A tryptophan on a loop is the most distinctive residue of the chosen site on the target, a JAB domain-containing protein. Around it lie hydrophobic side chains and a helix that carries a cluster of acidic residues.

The target sequence is: MRIDPALLDQVVEHALRDAPDECCGVIAVRDGEAIAVHELENVLQGPKPLGFEIDGLVLARLIDEIEDAGAELGAIYHSHTRSAPVPSQTDINFAALWPGVEWLIVGTKGDAPLVQSWLIDGPTVTEVAVTVAA

The starting design, a 68-residue minibinder, is: QVLSAKQKEDVYYILKGEAKRMHGAGFSQEEIMERLLKIVEEQARLLDADALSTKRLRNIARVVVSLL

Here is the predicted structure of the unmutated complex.
């Protein structure tokens, strides 16, 4: 994914603001470039430092809005506050129905935030570049 | 016909109810998705949905199953 520094900063700031709870959201893309970050509420009924949940109707409406604007869903993002920014089995199960959507994970456990992005194709998890546009 | 936000919301809850029922009964993600897509086609016919609105209903099914 190609992303402007301001949009990547928005994702990182969201993760840091919500820590120790996991944050979540989506990134809209056009022609392979990020054009908007949409922060979402973590609606998990359980312990939010250990996971996240997105309201399904909110997500469905947001995808419609993104496509109506001539863009597409480029990534789903969330943070890991207690583990490395590597997809969990829950993330892999979610991704099975969204081929080509990147999974961008912000790790906030360490001294500095670490951002990694992943493509998930069935059981195959491949790290992909986060290219900061100039 | 372009479906309204209310019509899409109504279909969302129909799909969510069926998906939760099937998930609790032990059906796989693939089986649930297959069933939901049939419901989408039925709802699209009932609502006289255009092609874009039908695509939106299929996206709703995908969201519902993803979040189980």
């Amino acid at each position: 994914m190609r992303i402007d520094p301001a949009l990547l900063d928005q994702v990182v700031e969201h993760a840091l603001r919500d820590a120790p709870d996991e944050c979540c959201g989506v990134i809209a893309v056009r022609d392979g470039e990020a054009i908007a970050v949409h922060e979402l509420e973590n609606v998990l009924q359980g312990p939010k430092p250990l996971g996240f949940e997105i309201d399904g109707l909110v997500l469905a409406r947001l995808i419609d809005e993104i496509e109506d604007a001539g863009a597409e869903l480029g990534a789903i993002y969330h943070s890991h506050t207690r583990s490395a920014p590597v997809p969990s089995q829950t993330d892999i199960n979610f991704a099975a129905l969204w081929p080509g959507v990147e999974w961008l994970i912000v790790g906030t456990k360490g001294d500095a935030p670490l951002v990694q992005s992943w493509l998930i194709d069935g059981p195959t998890v491949t790290e992909v570049a986060v290219t900061v546009a100039a | 016909q372009v479906l309204s936000a209310k019509q899409k919301e109504d279909v969302y809850y129909i799909l969510k109810g069926e998906a939760k029922r099937m998930h609790g009964a032990g059906f796989s993600q693939e089986e649930i998705m297959e069933r939901l897509l049939k419901i989408v086609e039925e709802q699209a016919r009932l609502l006289d949905a255009d092609a874009l609105s039908t695509k939106r209903l299929r996206n709703i099914a995908r969201v519902v199953v993803s979040l189980l």

All structures and binding outcomes here are computed, and none has been measured.

The binder initially meets the target mainly through its first and third helices, with a small contribution from the second. Each variant is made from the best design so far, called the working design, and is compared with it.

The substitution Asn59→Arg alters a residue of the binder's third helix that only grazes target Ile63, Glu67 and Trp98. For this variant, the predicted affinity improves, and it becomes the working design. Arg59 rests against target Ile63 and forms salt bridges with Asp64 and Glu67, while binder Lys55 loses its bridge to Glu67 and binder Arg56 no longer packs against it. A long, positive side chain probably reaches carboxylates that asparagine cannot engage.

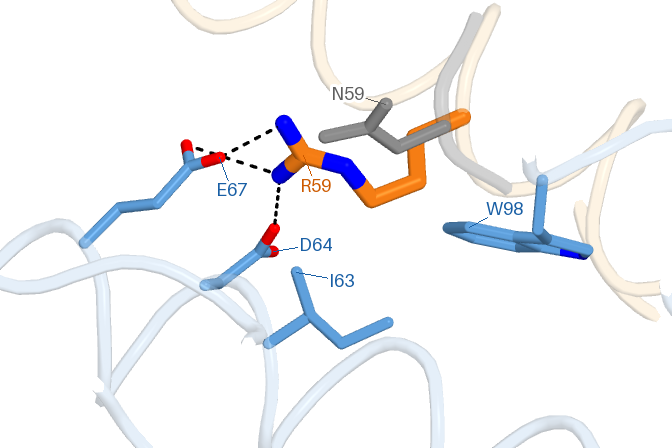
Binder Asn59→Arg, with the old side chain in gray, the new one in orange, and target Ile63, Asp64, Glu67 and Trp98 in blue. Throughout, dashed lines are the polar contacts of just the one model drawn; a bond that most other predictions lack is treated as absent in the text.

Binder Arg62, one turn further along, lies against target Leu97 and Trp98. If Arg62→Lys is made, the binder is expected to bind about equally well, so arginine stays. Lysine keeps these contacts and hydrogen-bonds to the Leu97 backbone, suggesting that either long, basic side chain can serve.

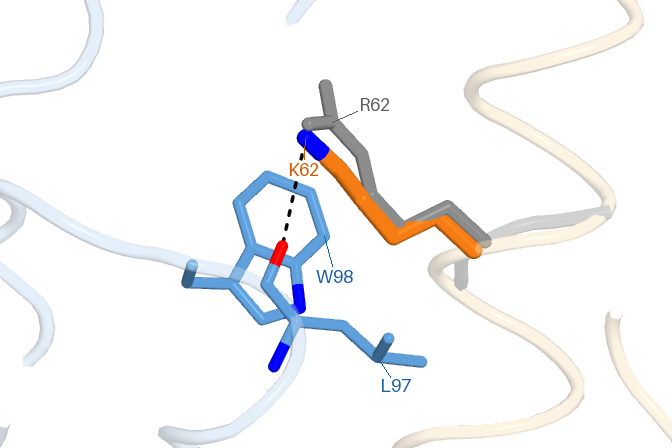
Binder Arg62→Lys beside target Leu97 and Trp98.

Val65→Tyr enlarges a third-helix residue that touches target Leu97. With tyrosine included, the binder is predicted to track the working design closely, and the substitution is not kept. Tyr65 still touches Leu97, while binder Arg59 gains contact with target Trp98 and binder Gln29 leaves Leu97. The ring finds no new partner, which may explain why its bulk adds little.

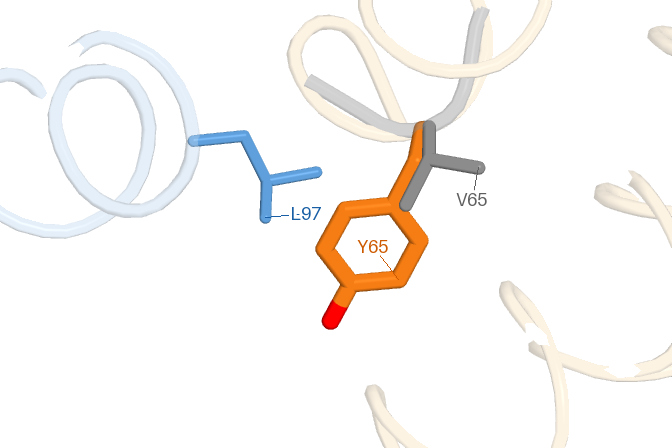
Binder Val65→Tyr beside target Leu97.

Val63→Ile adds a carbon to a third-helix residue seated among target Gly56, Leu59, Ala60 and Trp98. The computed binding outlook is positive, and isoleucine joins Arg59 in the working design. It touches the same target residues, and binder Arg59 now also leans on Trp98. The likely gain is a closer fit to this hydrophobic patch.

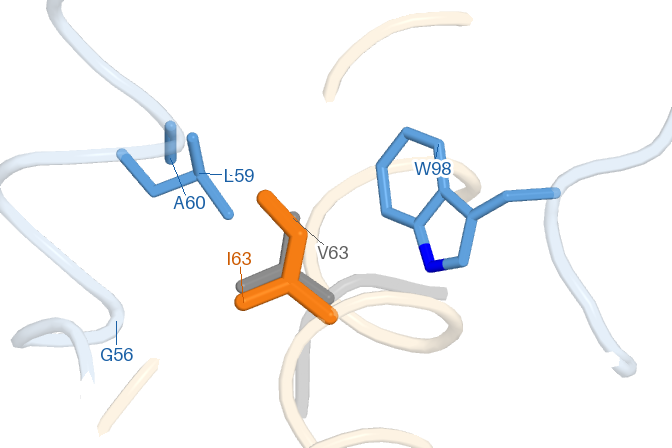
Binder Val63→Ile among target Gly56, Leu59, Ala60 and Trp98.

Arg59→Gln replaces the binder arginine that packs against target Ile63 and Trp98 and pairs with Asp64 and Glu67. For this variant, the modelled affinity declines, and arginine is retained. Glutamine keeps only the Trp98 contact, and binder Arg56 loses a hydrogen bond to the backbone of target Asp64. A neutral amide appears to be a poor replacement for the charge.

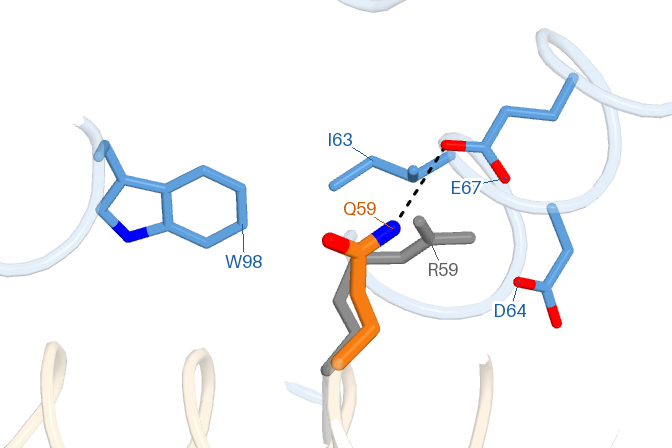
Binder Arg59→Gln with target Ile63, Asp64, Glu67 and Trp98.

Arg59→His puts a ring in place of the same arginine, the partner of target Asp64 and Glu67. If this substitution is made, the binder is predicted to bind far worse, and it is set aside. Histidine only brushes target Ile63 and Glu67. Binder Arg56 again loses its backbone hydrogen bond, although binder Gln29 gains one to target Asn93. Shorter and mostly uncharged, histidine probably supplies neither the reach nor the attraction of arginine.

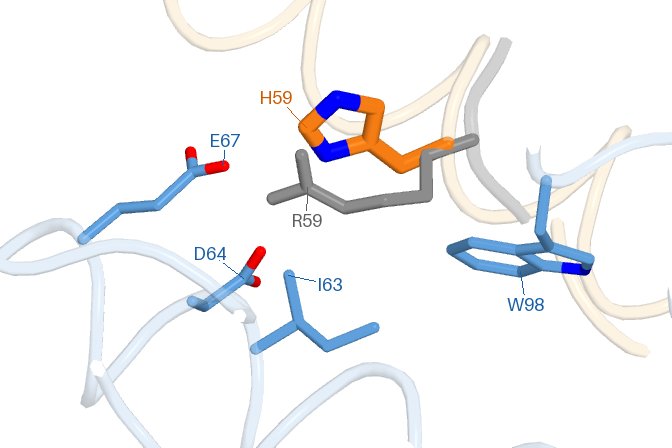
Binder Arg59→His with target Ile63, Asp64, Glu67 and Trp98.

Arg56→Asp reverses the charge of a third-helix residue that forms salt bridges with target Asp64, Glu67 and Asp68, and also packs against Asp64 and bonds to its backbone. As long as aspartate is included, the binder is expected to fall far short of the working design. The bridges disappear, Asp56 sits near the like charge of target Asp64, and binder Arg59 loses contact with target Trp98. Repulsion plausibly compounds the lost attraction.

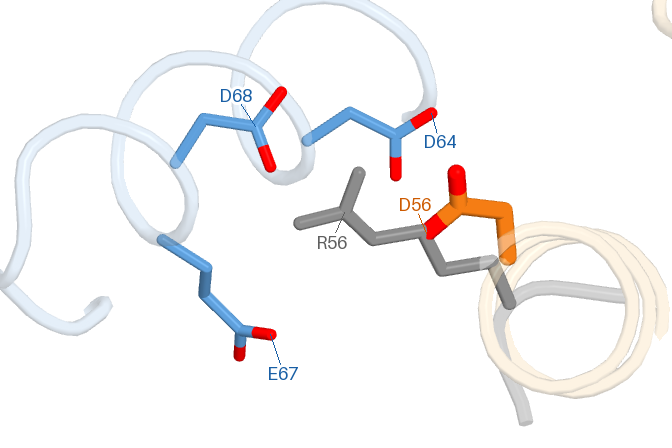
Binder Arg56→Asp facing target Asp64, Glu67 and Asp68.

Tyr12→Glu and Val65→Ala are made together. Tyr12, on the binder's first helix, covers target Gly56 and Leu57, while Val65 touches target Leu97. The predicted outlook is strongly negative, and neither is kept. Glu12 retains only the Leu57 contact, and Ala65 scarcely reaches Leu97. Elsewhere in the binder, Lys8 loses its bridge to target Asp64, Glu9 leaves target Leu57, and Lys55 replaces Arg56 in pairing with target Glu67. Reduced hydrophobic cover is a plausible cause, but the loss cannot be assigned to either substitution alone.

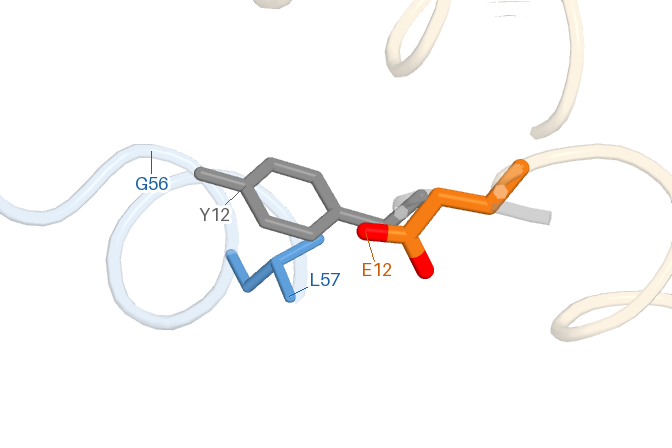
Binder Tyr12→Glu beside target Gly56 and Leu57.

Arg62→Lys recurs, now with isoleucine at binder position 63, and the arginine again starts against target Leu97 and Trp98. The computed affinity holds steady, leaving the working design unchanged. Lysine once more preserves the packing and bonds to the Leu97 backbone, so the neighbouring isoleucine does not seem to alter this tolerance.

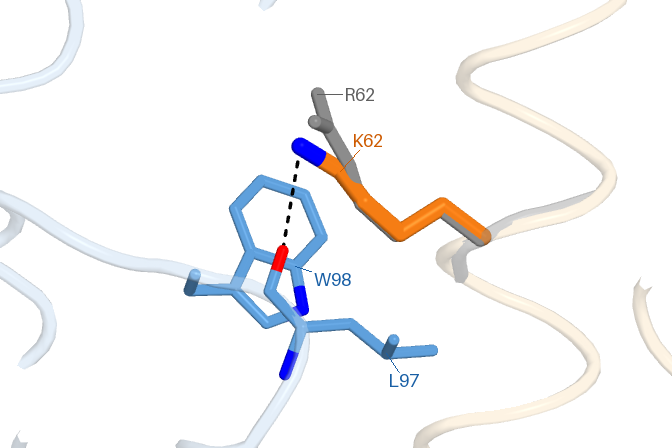
Binder Arg62→Lys with target Leu97 and Trp98.

Gln29, on the binder's second helix, rests on target Leu97. If Gln29→Asp is made, the binder is predicted to bind about as well, and glutamine stays. Aspartate makes no lasting contact with the target, which suggests that the glutamine's contact contributes little.

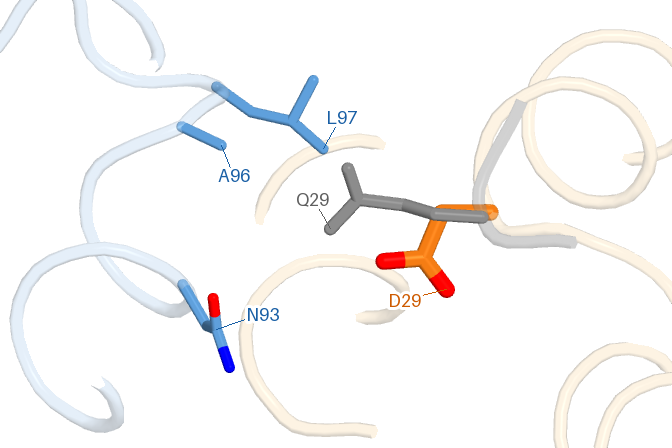
Binder Gln29→Asp with target Asn93, Ala96 and Leu97.

Tyr13→Phe and Arg56→Ser together alter a first-helix residue lying on target Leu57 and the arginine that engages target Asp64, Glu67 and Asp68. With both included, the binder is expected to underperform the working design by a wide margin. Phe13 still meets Leu57, but Ser56 offers only a hydrogen bond to Asp64. Binder Lys55 picks up Glu67, and binder Arg59 leaves target Trp98. The lost salt bridges are the likelier cause, although this variant alone cannot separate the substitutions.

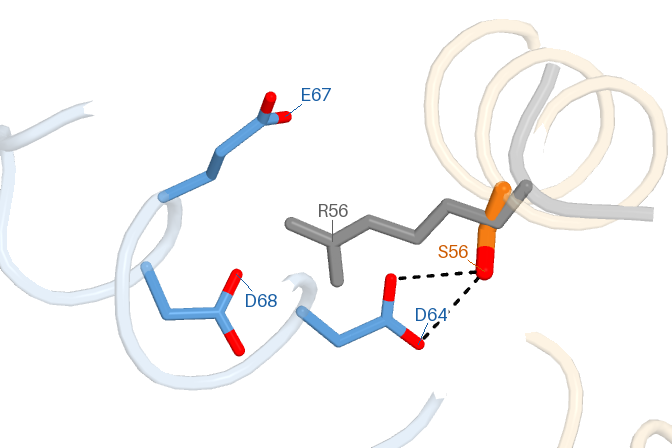
Binder Arg56→Ser facing target Asp64, Glu67 and Asp68.

Arg56→Ser is next made alone, removing the same arginine from the acidic cluster while Tyr13 remains. The modelled outlook is strongly negative, and arginine is retained. The contacts change as they do in the paired variant, so serine is sufficient for a large loss. Since a neutral residue and an acidic one both fare so poorly, the missing arginine probably explains much of the effect without any need for repulsion.

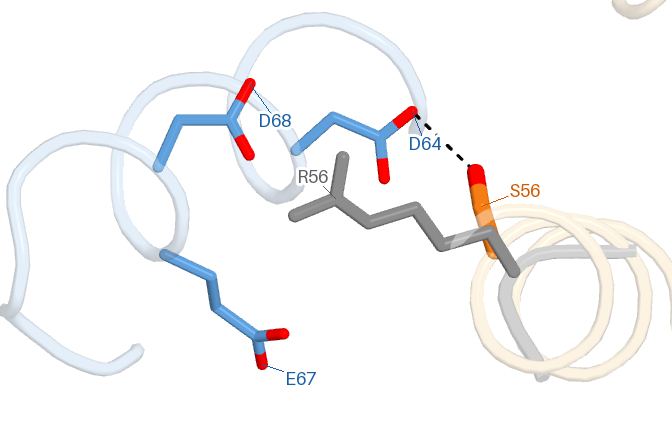
Binder Arg56→Ser with target Asp64, Glu67 and Asp68.

Leu67→Phe changes a loop residue near the binder's C-terminus that touches target Phe94. For this variant, the predicted affinity is essentially unchanged, and leucine stays. The ring reaches target Phe52, Glu53 and Ile54 as well as Phe94, while binder Arg62 trades contact with target Trp98 for a hydrogen bond to the Leu97 backbone. The contacts do not explain why the broader footprint brings no gain.

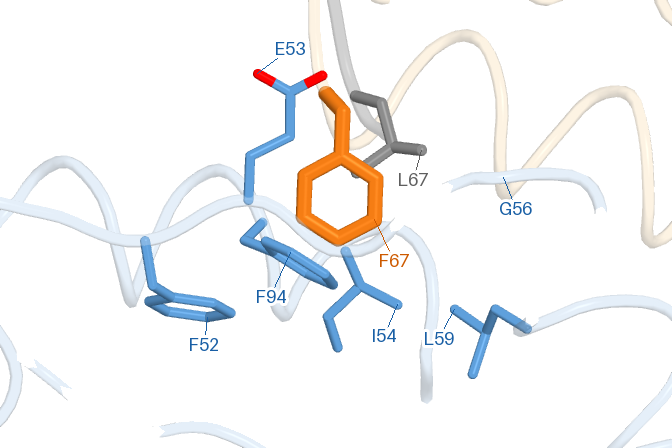
Binder Leu67→Phe with target Phe52, Glu53, Ile54, Gly56, Leu59 and Phe94.

Arg59→Tyr replaces the binder arginine that spans target Ile63, Asp64, Glu67 and Trp98. If it is made, the binder is expected to bind far worse, so it is discarded. Tyrosine lies against target Ile63, Glu67 and Trp98 and hydrogen-bonds to Glu67. Binder Lys55 also gains a bridge to Glu67, while binder Arg56 loses its backbone bond to Asp64. Packing and neutral hydrogen bonding apparently cannot replace the salt bridges, and a rigid ring may fit awkwardly.

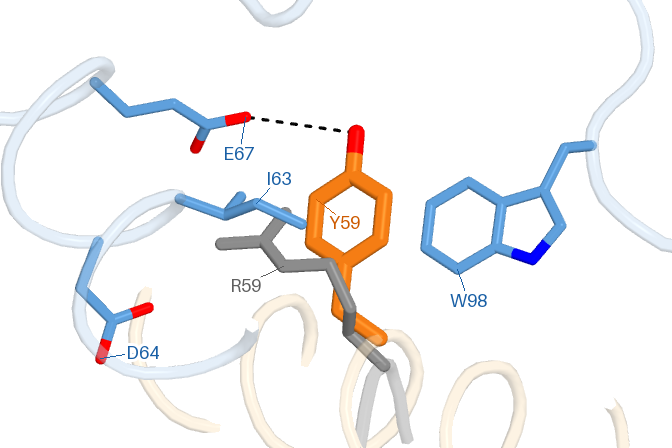
Binder Arg59→Tyr with target Ile63, Asp64, Glu67 and Trp98.

Val65→Arg introduces a charge where the binder's valine touches target Leu97. With this substitution, the binder is predicted to stay level with the working design, and valine remains. Arg65 keeps the contact, and binder Arg62 gains a hydrogen bond to the Leu97 backbone. The added charge finds no acidic partner on the target, which probably accounts for its lack of effect.

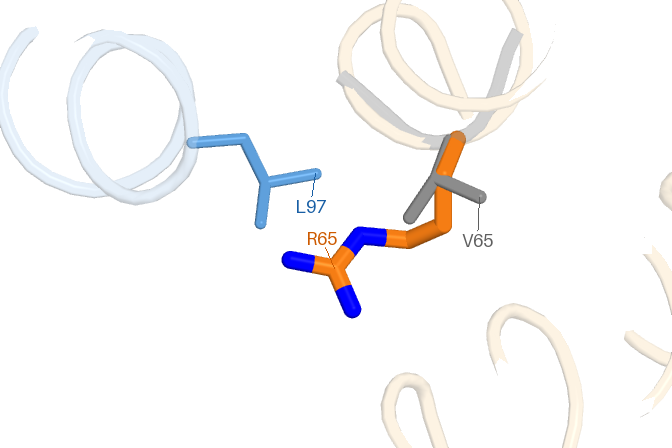
Binder Val65→Arg beside target Leu97.

Arg59→Asn restores the starting residue in place of the arginine bridging target Asp64 and Glu67. The computed outlook is negative, and the reversion is not kept. Asparagine only skims target Ile63, Glu67 and Trp98, and binder Arg56 loses its backbone bond to Asp64. Binder Lys55 regains Glu67 and binder Gln29 bonds to the backbone of target Asn93, but these contacts seem unable to compensate for the arginine.

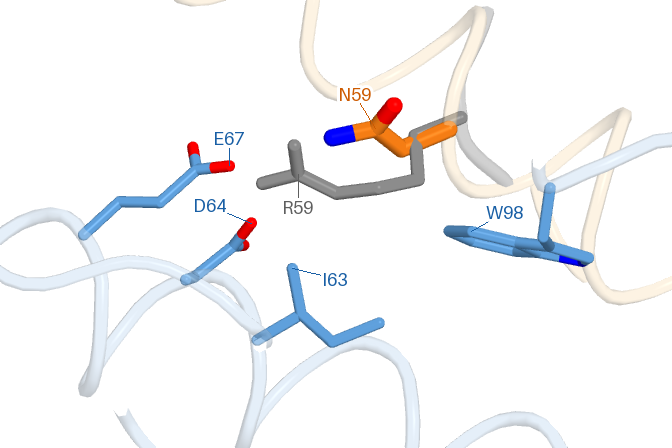
Binder Arg59→Asn with target Ile63, Asp64, Glu67 and Trp98.

Gln29→Met places a hydrophobic side chain where the binder's glutamine meets target Leu97. For this variant, the modelled affinity holds steady, and the working design stands. Methionine settles on no target residue, so, as with aspartate, the original contact appears dispensable.

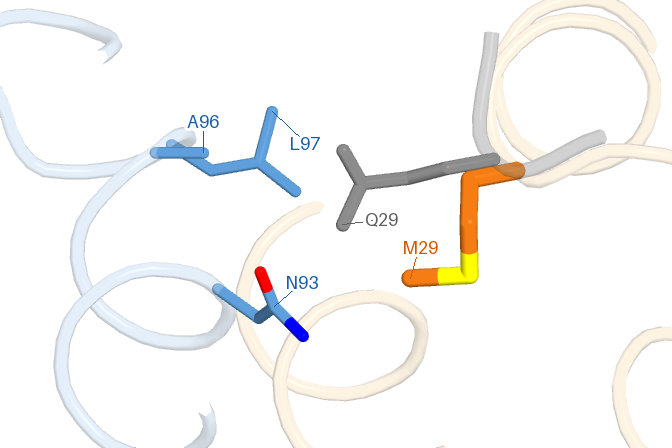
Binder Gln29→Met with target Asn93, Ala96 and Leu97.

Binder Ile63 sits against target Gly56, Leu59, Ala60 and Trp98. If Ile63→Leu is made, the binder is predicted to bind worse, and isoleucine stays. Leucine loses Gly56 while keeping the other contacts. Because the side chains are isomers, shape is the likely reason: valine and isoleucine both branch next to the backbone, and both reach the glycine.

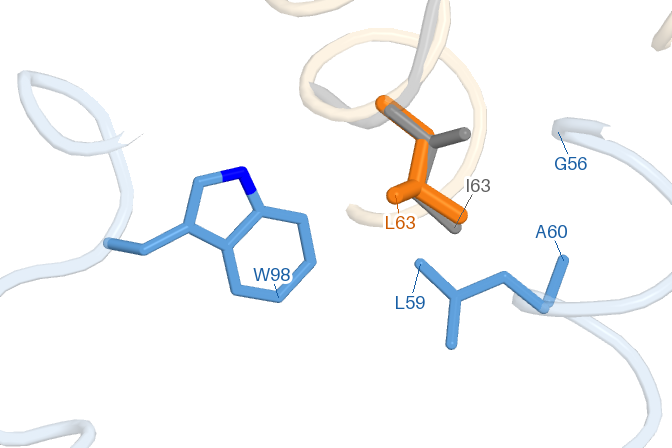
Binder Ile63→Leu among target Gly56, Leu59, Ala60 and Trp98.

Gln29→Arg and Leu67→Pro together replace the binder residues touching target Leu97 and Phe94, respectively. As long as both are included, the binder is expected to outbind the working design, and both are carried forward. Arg29 lies against target Asn93 and hydrogen-bonds to its backbone, whereas Pro67 hardly meets Phe94. Binder Arg62 gains a backbone bond to target Leu97 and leaves Trp98. The arginine may secure the edge of the interface, or proline may restrain the binder's tail, but neither substitution is tested alone.

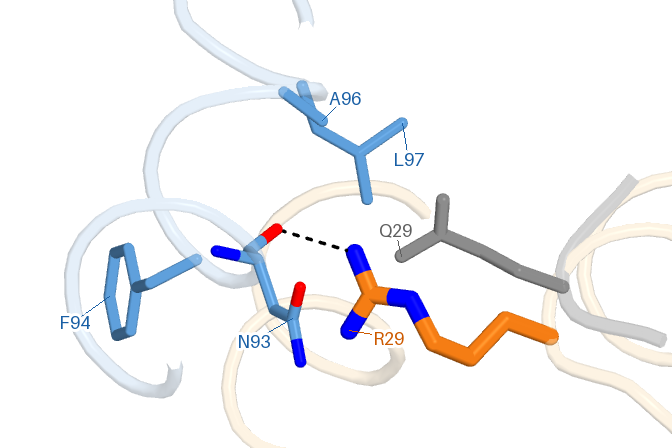
Binder Gln29→Arg with target Asn93, Phe94, Ala96 and Leu97.

The best design overall thus carries Gln29→Arg, Asn59→Arg, Val63→Ile and Leu67→Pro. It is predicted to bind far better than the starting design, and its interface is modelled with confidence.

Its sequence is: QVLSAKQKEDVYYILKGEAKRMHGAGFSREEIMERLLKIVEEQARLLDADALSTKRLRRIARIVVSPL

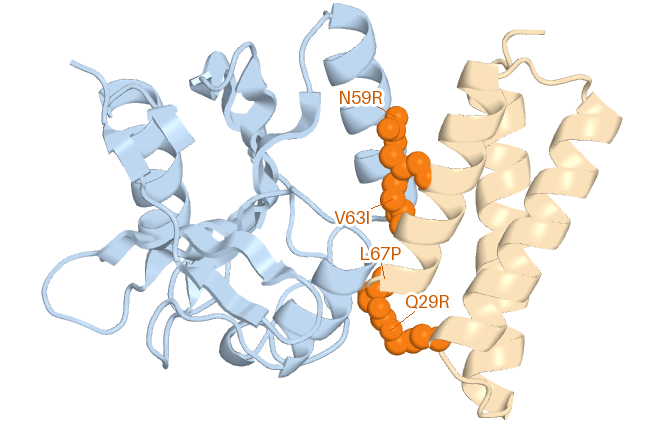
The final complex, with the target in pale blue, the binder in pale orange, and the side chains that differ from the start as orange spheres.

Against this target, the predictions favor arginine at binder positions 56 and 59, facing the acidic cluster of target Asp64, Glu67 and Asp68. Beside them, binder position 63 is best served by a hydrophobic side chain branched near the backbone, with isoleucine preferred to both valine and leucine against target Gly56, Leu59, Ala60 and Trp98. Binder Arg29 and Pro67 are favored as a pair.

The best model also retains binder Tyr12 and Tyr13 over target Leu57, binder Lys8 and Glu9 paired with target Asp64 and Arg61, and binder Ser66 hydrogen-bonded to target Trp98, although their individual worth is untested. Binder position 62 accepts lysine and position 65 accepts tyrosine or arginine, but neither extra charge at 65 nor a wider footprint at 67 brings a predicted gain. The predictions argue against short neutral or acidic residues at binder position 56, amides and especially rings at 59, leucine at 63, and the combination of glutamate at 12 with alanine at 65.